# Engineering a nanobody against a *Leisingera* cupin protein

The starting design is a 123-residue nanobody set against a cupin domain-containing protein from *Leisingera aquaemixtae*. All structures and binding effects described here come from prediction, not from laboratory measurement.

Target sequence: MPQQGCVEVQNDQFGKEHPWHQHDTDETIVVLNGQLLFYWEGGEAICKSGDVIELPRGVRHGSKASFGDVQYLISFANVDFAR

Starting nanobody: QVQLVESGGGLVQAGGSLRLSCAASESARSMNSFGWFRQAPGPEREFVATIYTGNGNTYYRNSVKGRFTISRDNAKNTVYLQMNNMKPEDTAVYYCAAGSIFIRGKAEAYQYWGQGTQVTVSS

The two are predicted to dock like this:
């Protein structure tokens, strides 16, 4: 079995929103199916299948399934980067 | 507040090299992603390269991989694009960009932009 599940799969139904929040971890988000409206203090983007978001800890953001159901992965890249 | 100033553009013959510099203001130290985009005549601005400070990774457009290298001198707060083995299709205005996040290939991830520097590759 692989070590620790640092990856979550999210399946958001059309209209589902995760409004403005932030995390203490760096995250990588990969859209698998559908389209995700992703927004942060610096702007917004429509992310489609195959798009990759690198999201630093502490950046306020939100997401919405504005265009239908969307499936995406969240990878928590908060491993100890010794340096 | 965040300011980016490109330099190093010019005329070069095919097969030649140029190095672009992007001098960033001190306020840019809060940004996490620095990139280069280019725009040839026409409507499309295309991604060239990004360096993401969160994990140190670099990302390149496939057509420039192996020929272009993005780098950052943190002490000088300057981002570079070393362009080798240049081709006429590399002719474009090159823009430096900075943002708080990275989204692969998407200009929307970048909040601040320089004014651009022209690069012309003659055959």
């Amino acid at each position: 079995m692989p070590q620790q599940g640092c990856v979550e799969v999210q399946n958001d139904q059309f209209g589902k929103e995760h409004p403005w929040h932030q995390h203490d971890t760096d995250e990588t988000i990969v859209v698998l199916n559908g389209q995700l409206l992703f927004y942060w203090e610096g702007g917004e983007a429509i992310c489609k299948s195959g798009d990759v978001i690198e999201l630093p800890r502490g950046v306020r953001h939100g997401s919405k399934a504005s265009f239908g159901d969307v499936q995406y992965l969240i990878s928590f890249a908060n491993v100890d980067f010794a340096r | 507040q965040v300011q980016l100033v490109e330099s190093g553009g010019g005329l070069v013959q095919a097969g030649g090299s140029l190095r672009l510099s992007c001098a960033a203001s001190e306020s840019a130290r809060s940004m996490n992603s620095f990139g280069w985009f280019r725009q040839a005549p026409g409507p499309e601005r295309e991604f060239v390269a990004t360096i993401y400070t969160g994990n140190g990774n670099t990302y390149y457009r496939n057509s420039v991989k192996g020929r272009f290298t993005i780098s950052r001198d943190n002490a000088k707060n300057t981002v570079y694009l070393q362009m080798n083995n240049m081709k006429p299709e590399d002719t474009a205005v090159y823009y430096c960009a900075a943002g708080s996040i990275f989204i692969r290939g998407k200009a929307e991830a970048y909040q601040y932009w320089g004014q651009g520097t022209q690069v012309t590759v003659s055959s």

Numbering is sequential along each chain, with no antibody scheme applied. The nanobody's CDR3 loop makes most of the contact. Its Ile101 and Ile103 cover a hydrophobic patch formed by the target's Phe38, Trp40, Cys47, Ile53 and Pro56. Its Phe102 and Arg104 pair backbone to backbone with the target strand at Glu54 and Val52, and its Lys106 forms a salt bridge with the target's Asp51. CDR1 and CDR2 meet the target at Glu54 and Pro56.

Each round alters the nanobody and is compared with the working design, the best so far.

## Round 1: Tyr59Gln

Tyr59 in CDR2 hydrogen-bonds to the target's Glu54. Replacing it with glutamine leaves predicted binding about the same, and the change is not kept. Gln59 makes the same bond, suggesting that either polar side chain can serve, although the nanobody's Tyr52 loses contact with the target's Pro56.

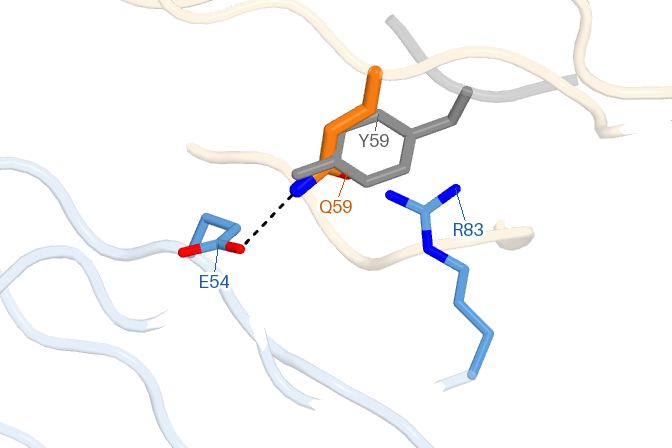
Tyr59Gln near the target's Glu54 and Arg83, with the old side chain gray, the new one orange and target residues blue. In every panel, a dashed line is a polar contact in that particular model; the text counts only contacts that most of the models share.

## Round 2: Asn32Leu and Ile103Tyr

Asn32 in CDR1 rests against the target's Pro56, while Ile103 in CDR3 lies on its Trp40, Cys47 and Ile53. The double variant is expected to be a far weaker binder and is dropped. It cannot be placed on the target with confidence. A bulky, polar-tipped ring may suit the hydrophobic patch poorly, but Leu32 could also be responsible.

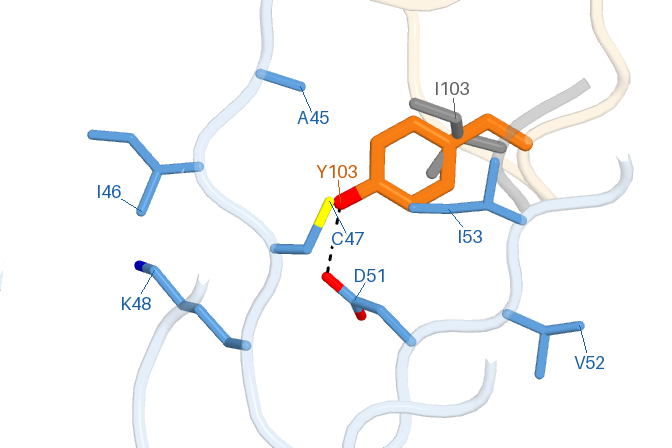
Ile103Tyr among target residues including Cys47, Asp51 and Ile53.

## Round 3: Tyr52His and Ala109Met

Tyr52 in CDR2 covers the target's Glu54 and Pro56, and Ala109 in CDR3 only grazes its Trp40. Together the changes are expected to hurt binding, so neither stays. Met109 now lies against Trp40, but His52 keeps only the Glu54 contact. Losing ring contact with the proline may cost more than the methionine adds.

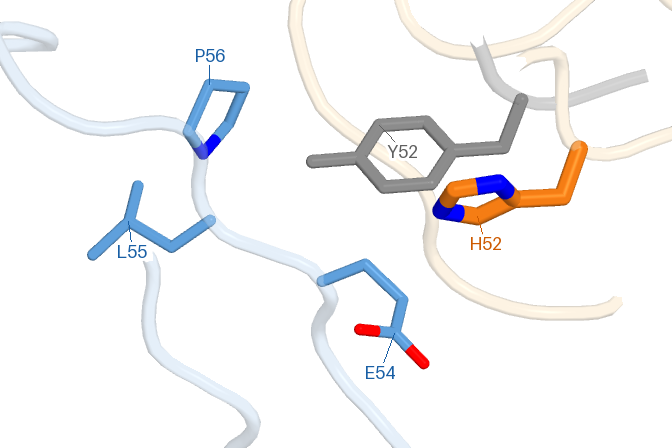
Tyr52His beside the target's Glu54, Leu55 and Pro56.

## Round 4: Gly54Val and Ile103Met

The nanobody's Gly54, in CDR2, has no consistent contact, whereas Ile103 sits on the target's Trp40, Cys47 and Ile53. This pair is predicted to boost binding, and both changes enter the working design.

Val54 reaches the target's Pro56, and Met103 adds the target's Ala45 to the isoleucine's contacts. The nanobody's Tyr59, Arg104 and Lys106 each lose a hydrogen bond. Extra nonpolar contact plausibly outweighs those losses, though this round cannot divide the credit.

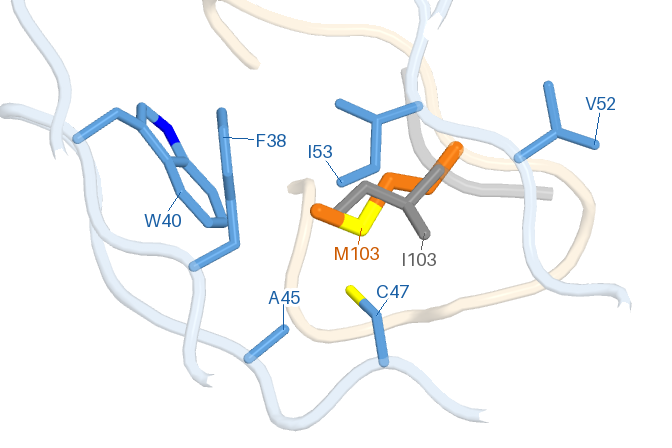
Ile103Met with target residues including Trp40, Ala45, Cys47 and Ile53.

## Round 5: Glu108Asp and Gln111Leu

In CDR3, Glu108 leans on the target's Ala45 and Gln111 on its Gly42. A weaker binder is expected from these changes, and they are set aside. Asp108 still meets Ala45, and the nanobody's Lys106 regains its hydrogen bond to the backbone of the target's Ile46. Leu111, however, scarcely reaches Gly42, perhaps because this loop's backbone suits a polar partner better.

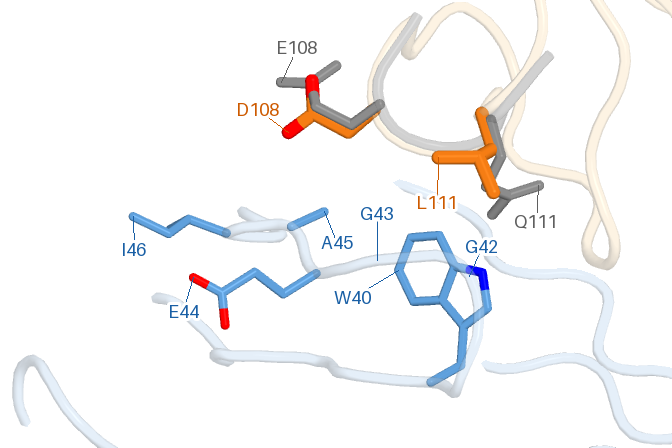
Glu108Asp and Gln111Leu along the target's Gly42 to Ile46, with Trp40.

## Round 6: Phe102Leu

Phe102 in CDR3 lies against the target's Glu54 and shares a backbone hydrogen bond with it. With leucine here, the nanobody is expected to be a stronger binder, and the change is carried forward.

Leu102 preserves both interactions. Nearby, Met103 gains the target's Phe38, and Lys106 recovers its bond to the target's Ile46 backbone. Strand pairing needs no aromatic ring, and the smaller side chain may let the loop settle more closely.

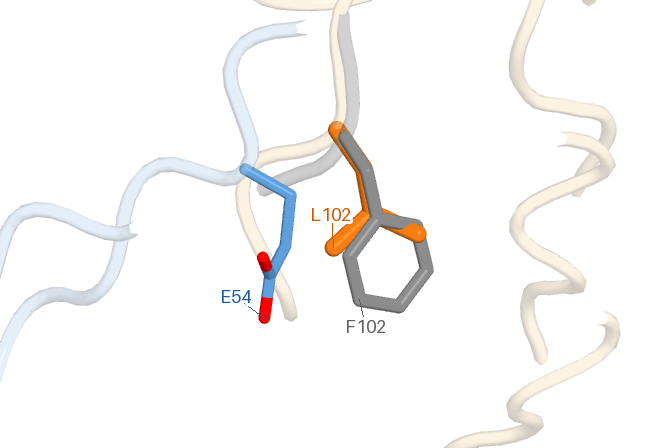
Phe102Leu next to the target's Glu54.

## Round 7: Asn57Asp

Asn57 in CDR2 makes no lasting contact with the target. Aspartate is expected to make little difference to binding, so asparagine stays. Asp57 finds no steady partner either, which probably explains why the added charge matters so little.

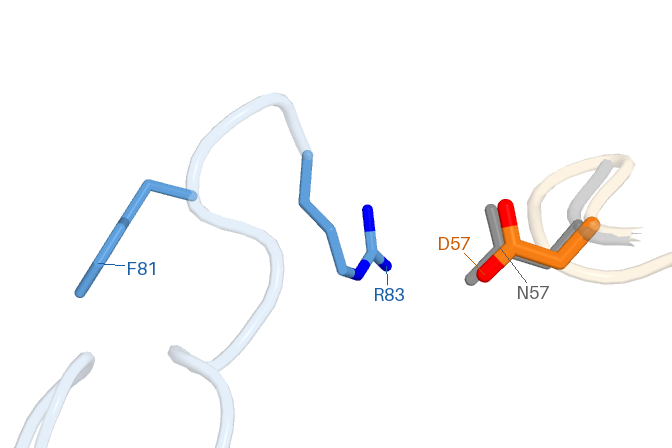
Asn57Asp shown with the target's Phe81 and Arg83.

## Round 8: Tyr59Phe and Ser100Gly

The nanobody's Tyr59 now only brushes the target's Glu54, while Ser100 in CDR3 hydrogen-bonds to the target's Trp40. Removing both hydroxyl groups is predicted to diminish binding, and the working design stands. Phe59 has no steady contact, and Gly100 just skims the target's Pro56 and Val59. Lost contact with Trp40 or a more flexible loop could contribute, but neither change is tested alone.

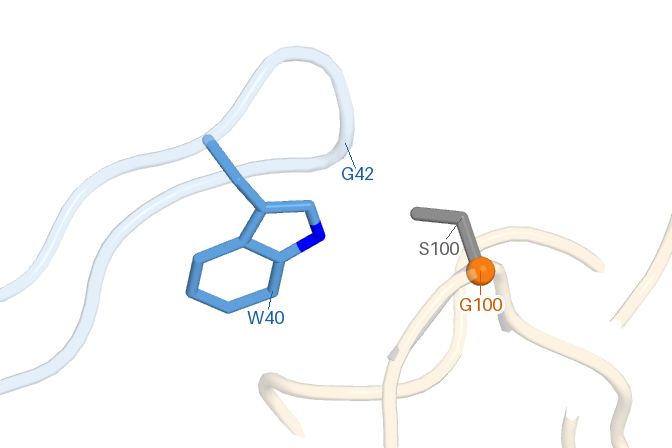
Ser100Gly near the target's Trp40 and Gly42.

## Round 9: Met103Tyr and Gln111Ser

Met103 spans the target's Phe38, Trp40, Ala45, Cys47 and Ile53, and Gln111 rests on its Gly42. The combination is expected to hurt, and it is discarded.

Tyr103 leaves both aromatic residues and hydrogen-bonds to the target's Asp51 and Ile46 backbone, while the nanobody's Lys106 loses its bonds to those same partners. Ser111 bonds to the Gly42 backbone, and Ile101 comes off the target's Pro56. The new hydrogen bonds seem a poor exchange for hydrophobic cover and a salt bridge.

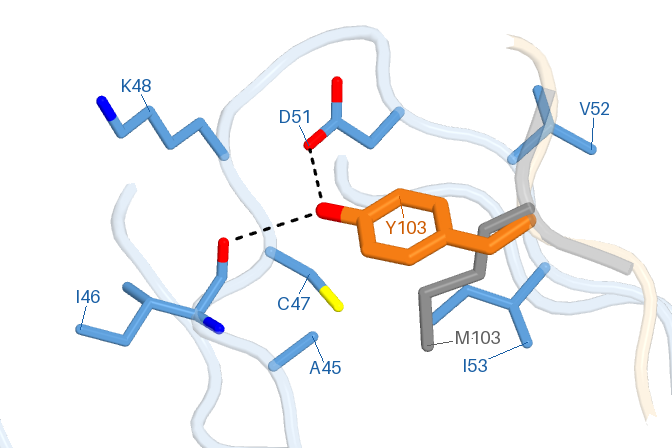
Met103Tyr with target residues including Ile46, Cys47, Asp51 and Ile53.

## Round 10: Lys106Tyr

Lys106 in CDR3 forms a salt bridge with the target's Asp51 and a hydrogen bond to its Ile46 backbone. Tyrosine is predicted to diminish binding, so lysine remains. Tyr106 still touches and hydrogen-bonds to Asp51, but it is uncharged and lacks the Ile46 bond. The acidic side chain appears to prefer a positive partner.

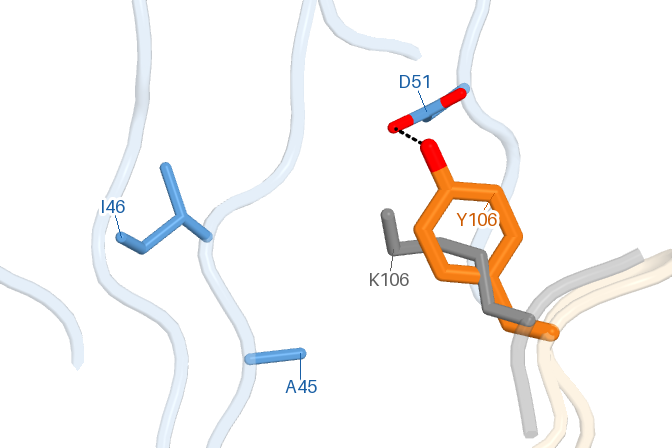
Lys106Tyr beside the target's Ala45, Ile46 and Asp51.

## Round 11: Asn32Ser and Ala109Glu

Asn32 contacts the target's Pro56, and Ala109 sits at the fringe of its Trp40. This variant is expected to be a much weaker binder and goes no further. Ser32 hardly reaches Pro56, Ile101 loses that proline too, and Lys106 gives up its bond to the target's Ile46. Glu109 only grazes Trp40. Uncovering the proline and placing a charge beside a hydrophobic patch are both plausible costs.

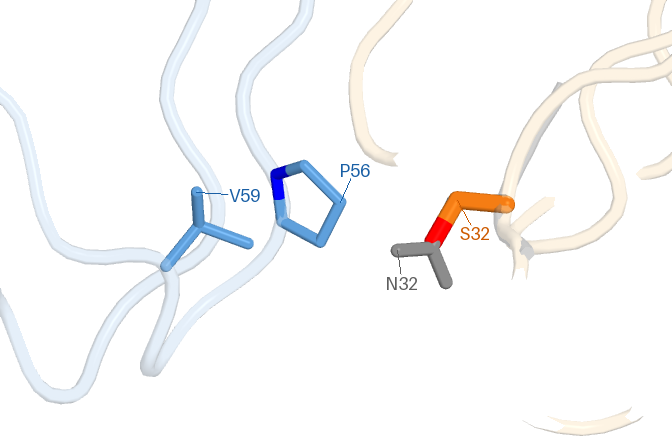
Asn32Ser near the target's Pro56 and Val59.

## Round 12: Ser100Leu and Arg104Phe

Ser100 hydrogen-bonds to the target's Trp40, while Arg104 at this stage makes only slight contact with the target's Val52. Predicted binding is essentially unchanged, and the pair is not adopted.

Leu100 lies against the target's Trp40 and Glu41. Phe104 touches the target's Val52 and Glu54 and restores the backbone bond to Val52. These gains may simply offset the loss of the serine's hydrogen bond and of the one from Lys106 to the target's Ile46.

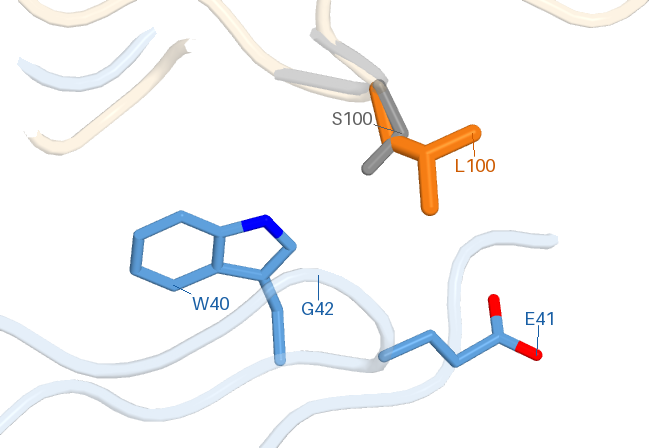
Ser100Leu beside the target's Trp40, Glu41 and Gly42.

## Round 13: Tyr52Leu and Asn57Met

In CDR2, Tyr52 lies across the target's Glu54 and Pro56, and Asn57 has no regular partner. The changes are expected to hurt binding badly, and both are dropped. Leu52 retains only glancing contact with those two residues, Met57 brushes the target's Glu54 and Asp80, and Ile101 loses Pro56. A branched side chain probably cannot replace the ring's broad, flat surface.

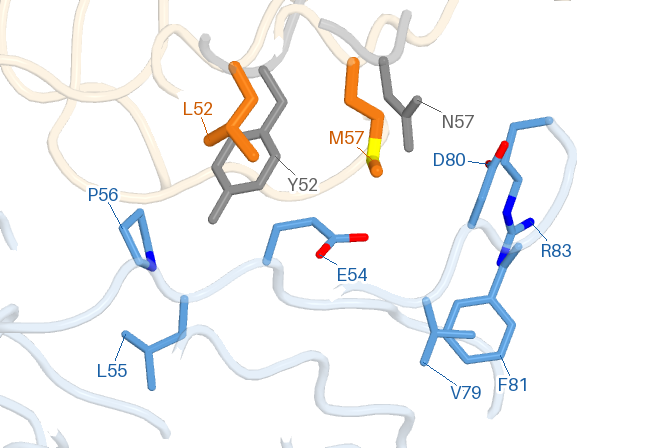
Tyr52Leu and Asn57Met with target residues including Glu54, Pro56 and Asp80.

## Round 14: Tyr52Phe and Lys106Ala

Tyr52 rests on the target's Glu54 and Pro56, while Lys106 bonds to its Asp51 and Ile46. The result is expected to be a weaker binder, leaving the working design as it was. Phe52 keeps both of the tyrosine's contacts, but Ala106 keeps none of the lysine's. Given round 10, the lost lysine is the likelier cause, although the tyrosine hydroxyl may also matter.

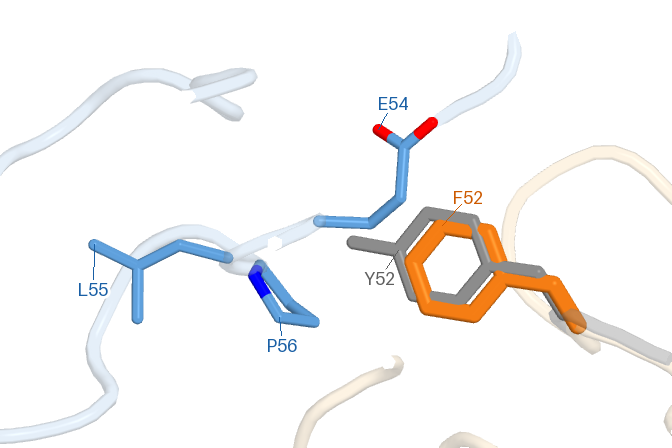
Tyr52Phe against the target's Glu54, Leu55 and Pro56.

## Round 15: Val54Ala

The nanobody's Val54 nestles against the target's Pro56. Trimming it to alanine is predicted to diminish binding, so valine is retained. Ala54 makes no steady contact and is presumably too short to reach the proline. This single change supports a role for the valine in the predicted gain of round 4.

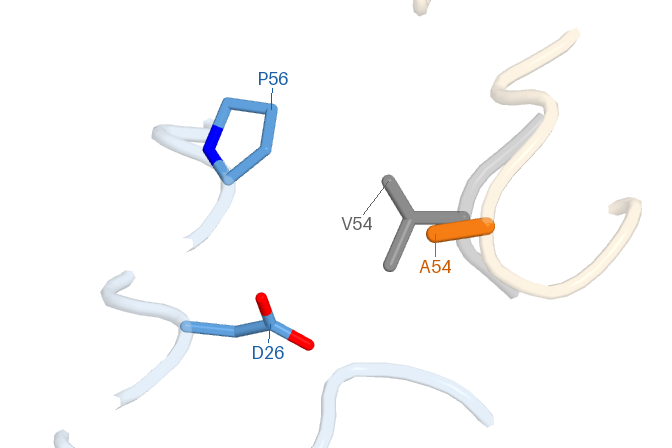
Val54Ala near the target's Asp26 and Pro56.

## Round 16: Tyr52Glu and Gly56Tyr

Tyr52 meets the target's Glu54 and Pro56, whereas the nanobody's Gly56, also in CDR2, has no stable contact. A far weaker binder is expected, and the pair is rejected. Glu52 abandons the proline and brings a negative charge close to the target's Glu54, while Tyr56 finds no partner. Repulsion and the missing ring are likely causes, though losing glycine could also strain the loop.

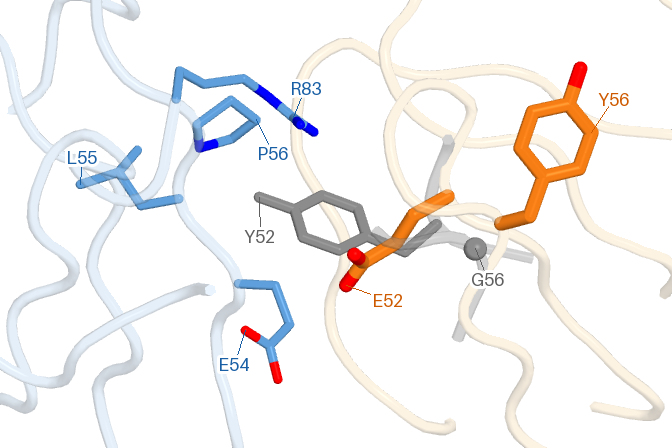
Tyr52Glu and Gly56Tyr with the target's Glu54, Leu55, Pro56 and Arg83.

## Round 17: Ile101Lys and Glu108Pro

Ile101 sits among the target's Phe38, Trp40 and Pro56, and Glu108 touches its Ala45. These CDR3 changes are predicted to diminish binding sharply and are not kept. No reliable binding arrangement emerges, so any explanation is tentative. Lysine would bring a charge into nonpolar surroundings, and proline could distort the loop.

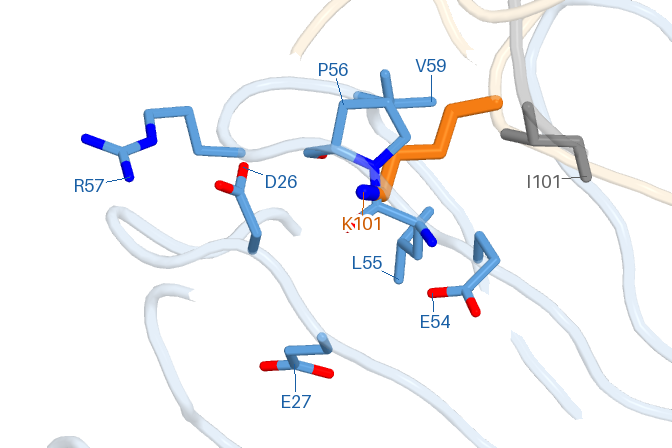
Ile101Lys, laid onto the earlier design's pose, near target residues including Glu54, Pro56 and Val59.

## Round 18: Ser33Thr and Met103Ile

Ser33 in CDR1 has no consistent contact, while Met103 covers the target's Phe38, Trp40, Ala45, Cys47 and Ile53. The pair is expected to help binding and joins the working design.

Thr33 also stays clear of the target, and the restored Ile103 touches only Trp40, Cys47 and Ile53, so the contacts do not explain the gain. Both new side chains are β-branched and might steady their loops, but neither can be credited alone.

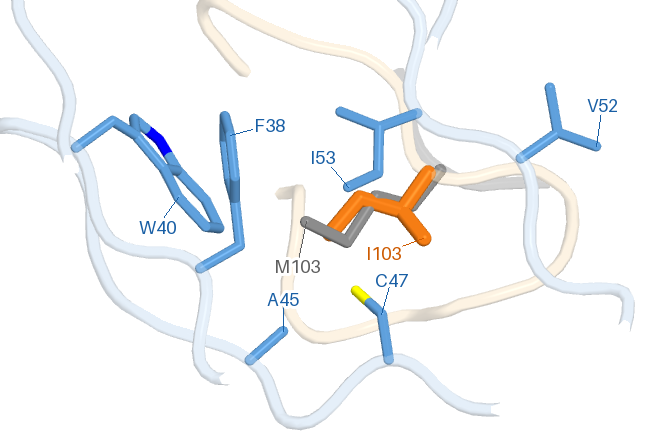
Met103Ile with target residues including Phe38, Trp40, Cys47 and Ile53.

## The final design

The best design is that of round 18, which differs from the start by Ser33Thr, Gly54Val and Phe102Leu. It is expected to be a far stronger binder than the starting nanobody, and its interface is modelled with confidence.

Final nanobody: QVQLVESGGGLVQAGGSLRLSCAASESARSMNTFGWFRQAPGPEREFVATIYTVNGNTYYRNSVKGRFTISRDNAKNTVYLQMNNMKPEDTAVYYCAAGSILIRGKAEAYQYWGQGTQVTVSS

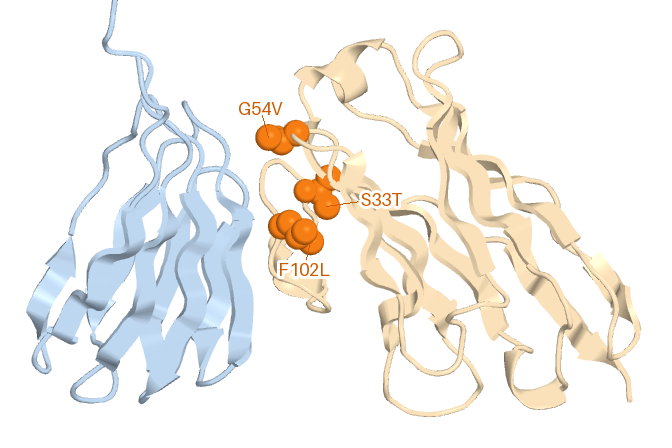
The final complex, with the target pale blue, the nanobody pale orange and side chains that differ from the start as orange spheres.

## What this target wants from a binder

The predictions favor aliphatic side chains over the target's Phe38, Trp40, Cys47 and Ile53, with isoleucine at nanobody position 101 and isoleucine or methionine at 103. Between them, leucine is preferred to phenylalanine at 102. Positions 102 and 104 pair with the backbone of the target's Glu54 and Val52, and in the final model Arg104 also forms a salt bridge with Glu54.

The predictions also favor surrounding the target's Pro56 with the nanobody's Asn32, Ile101, a tyrosine ring at 52 and valine at 54. Lysine at 106 complements the target's Asp51. At the rim, Ser100, Glu108 and Gln111 meet the target's Trp40, Ala45 and Gly42, respectively.

The changes to avoid, on these predictions, are those that uncover Pro56 or remove the lysine's charge. Tyrosine at 103, an acid facing the target's Glu54 and charges near the hydrophobic patch also look unfavorable, though each appears only alongside a second change.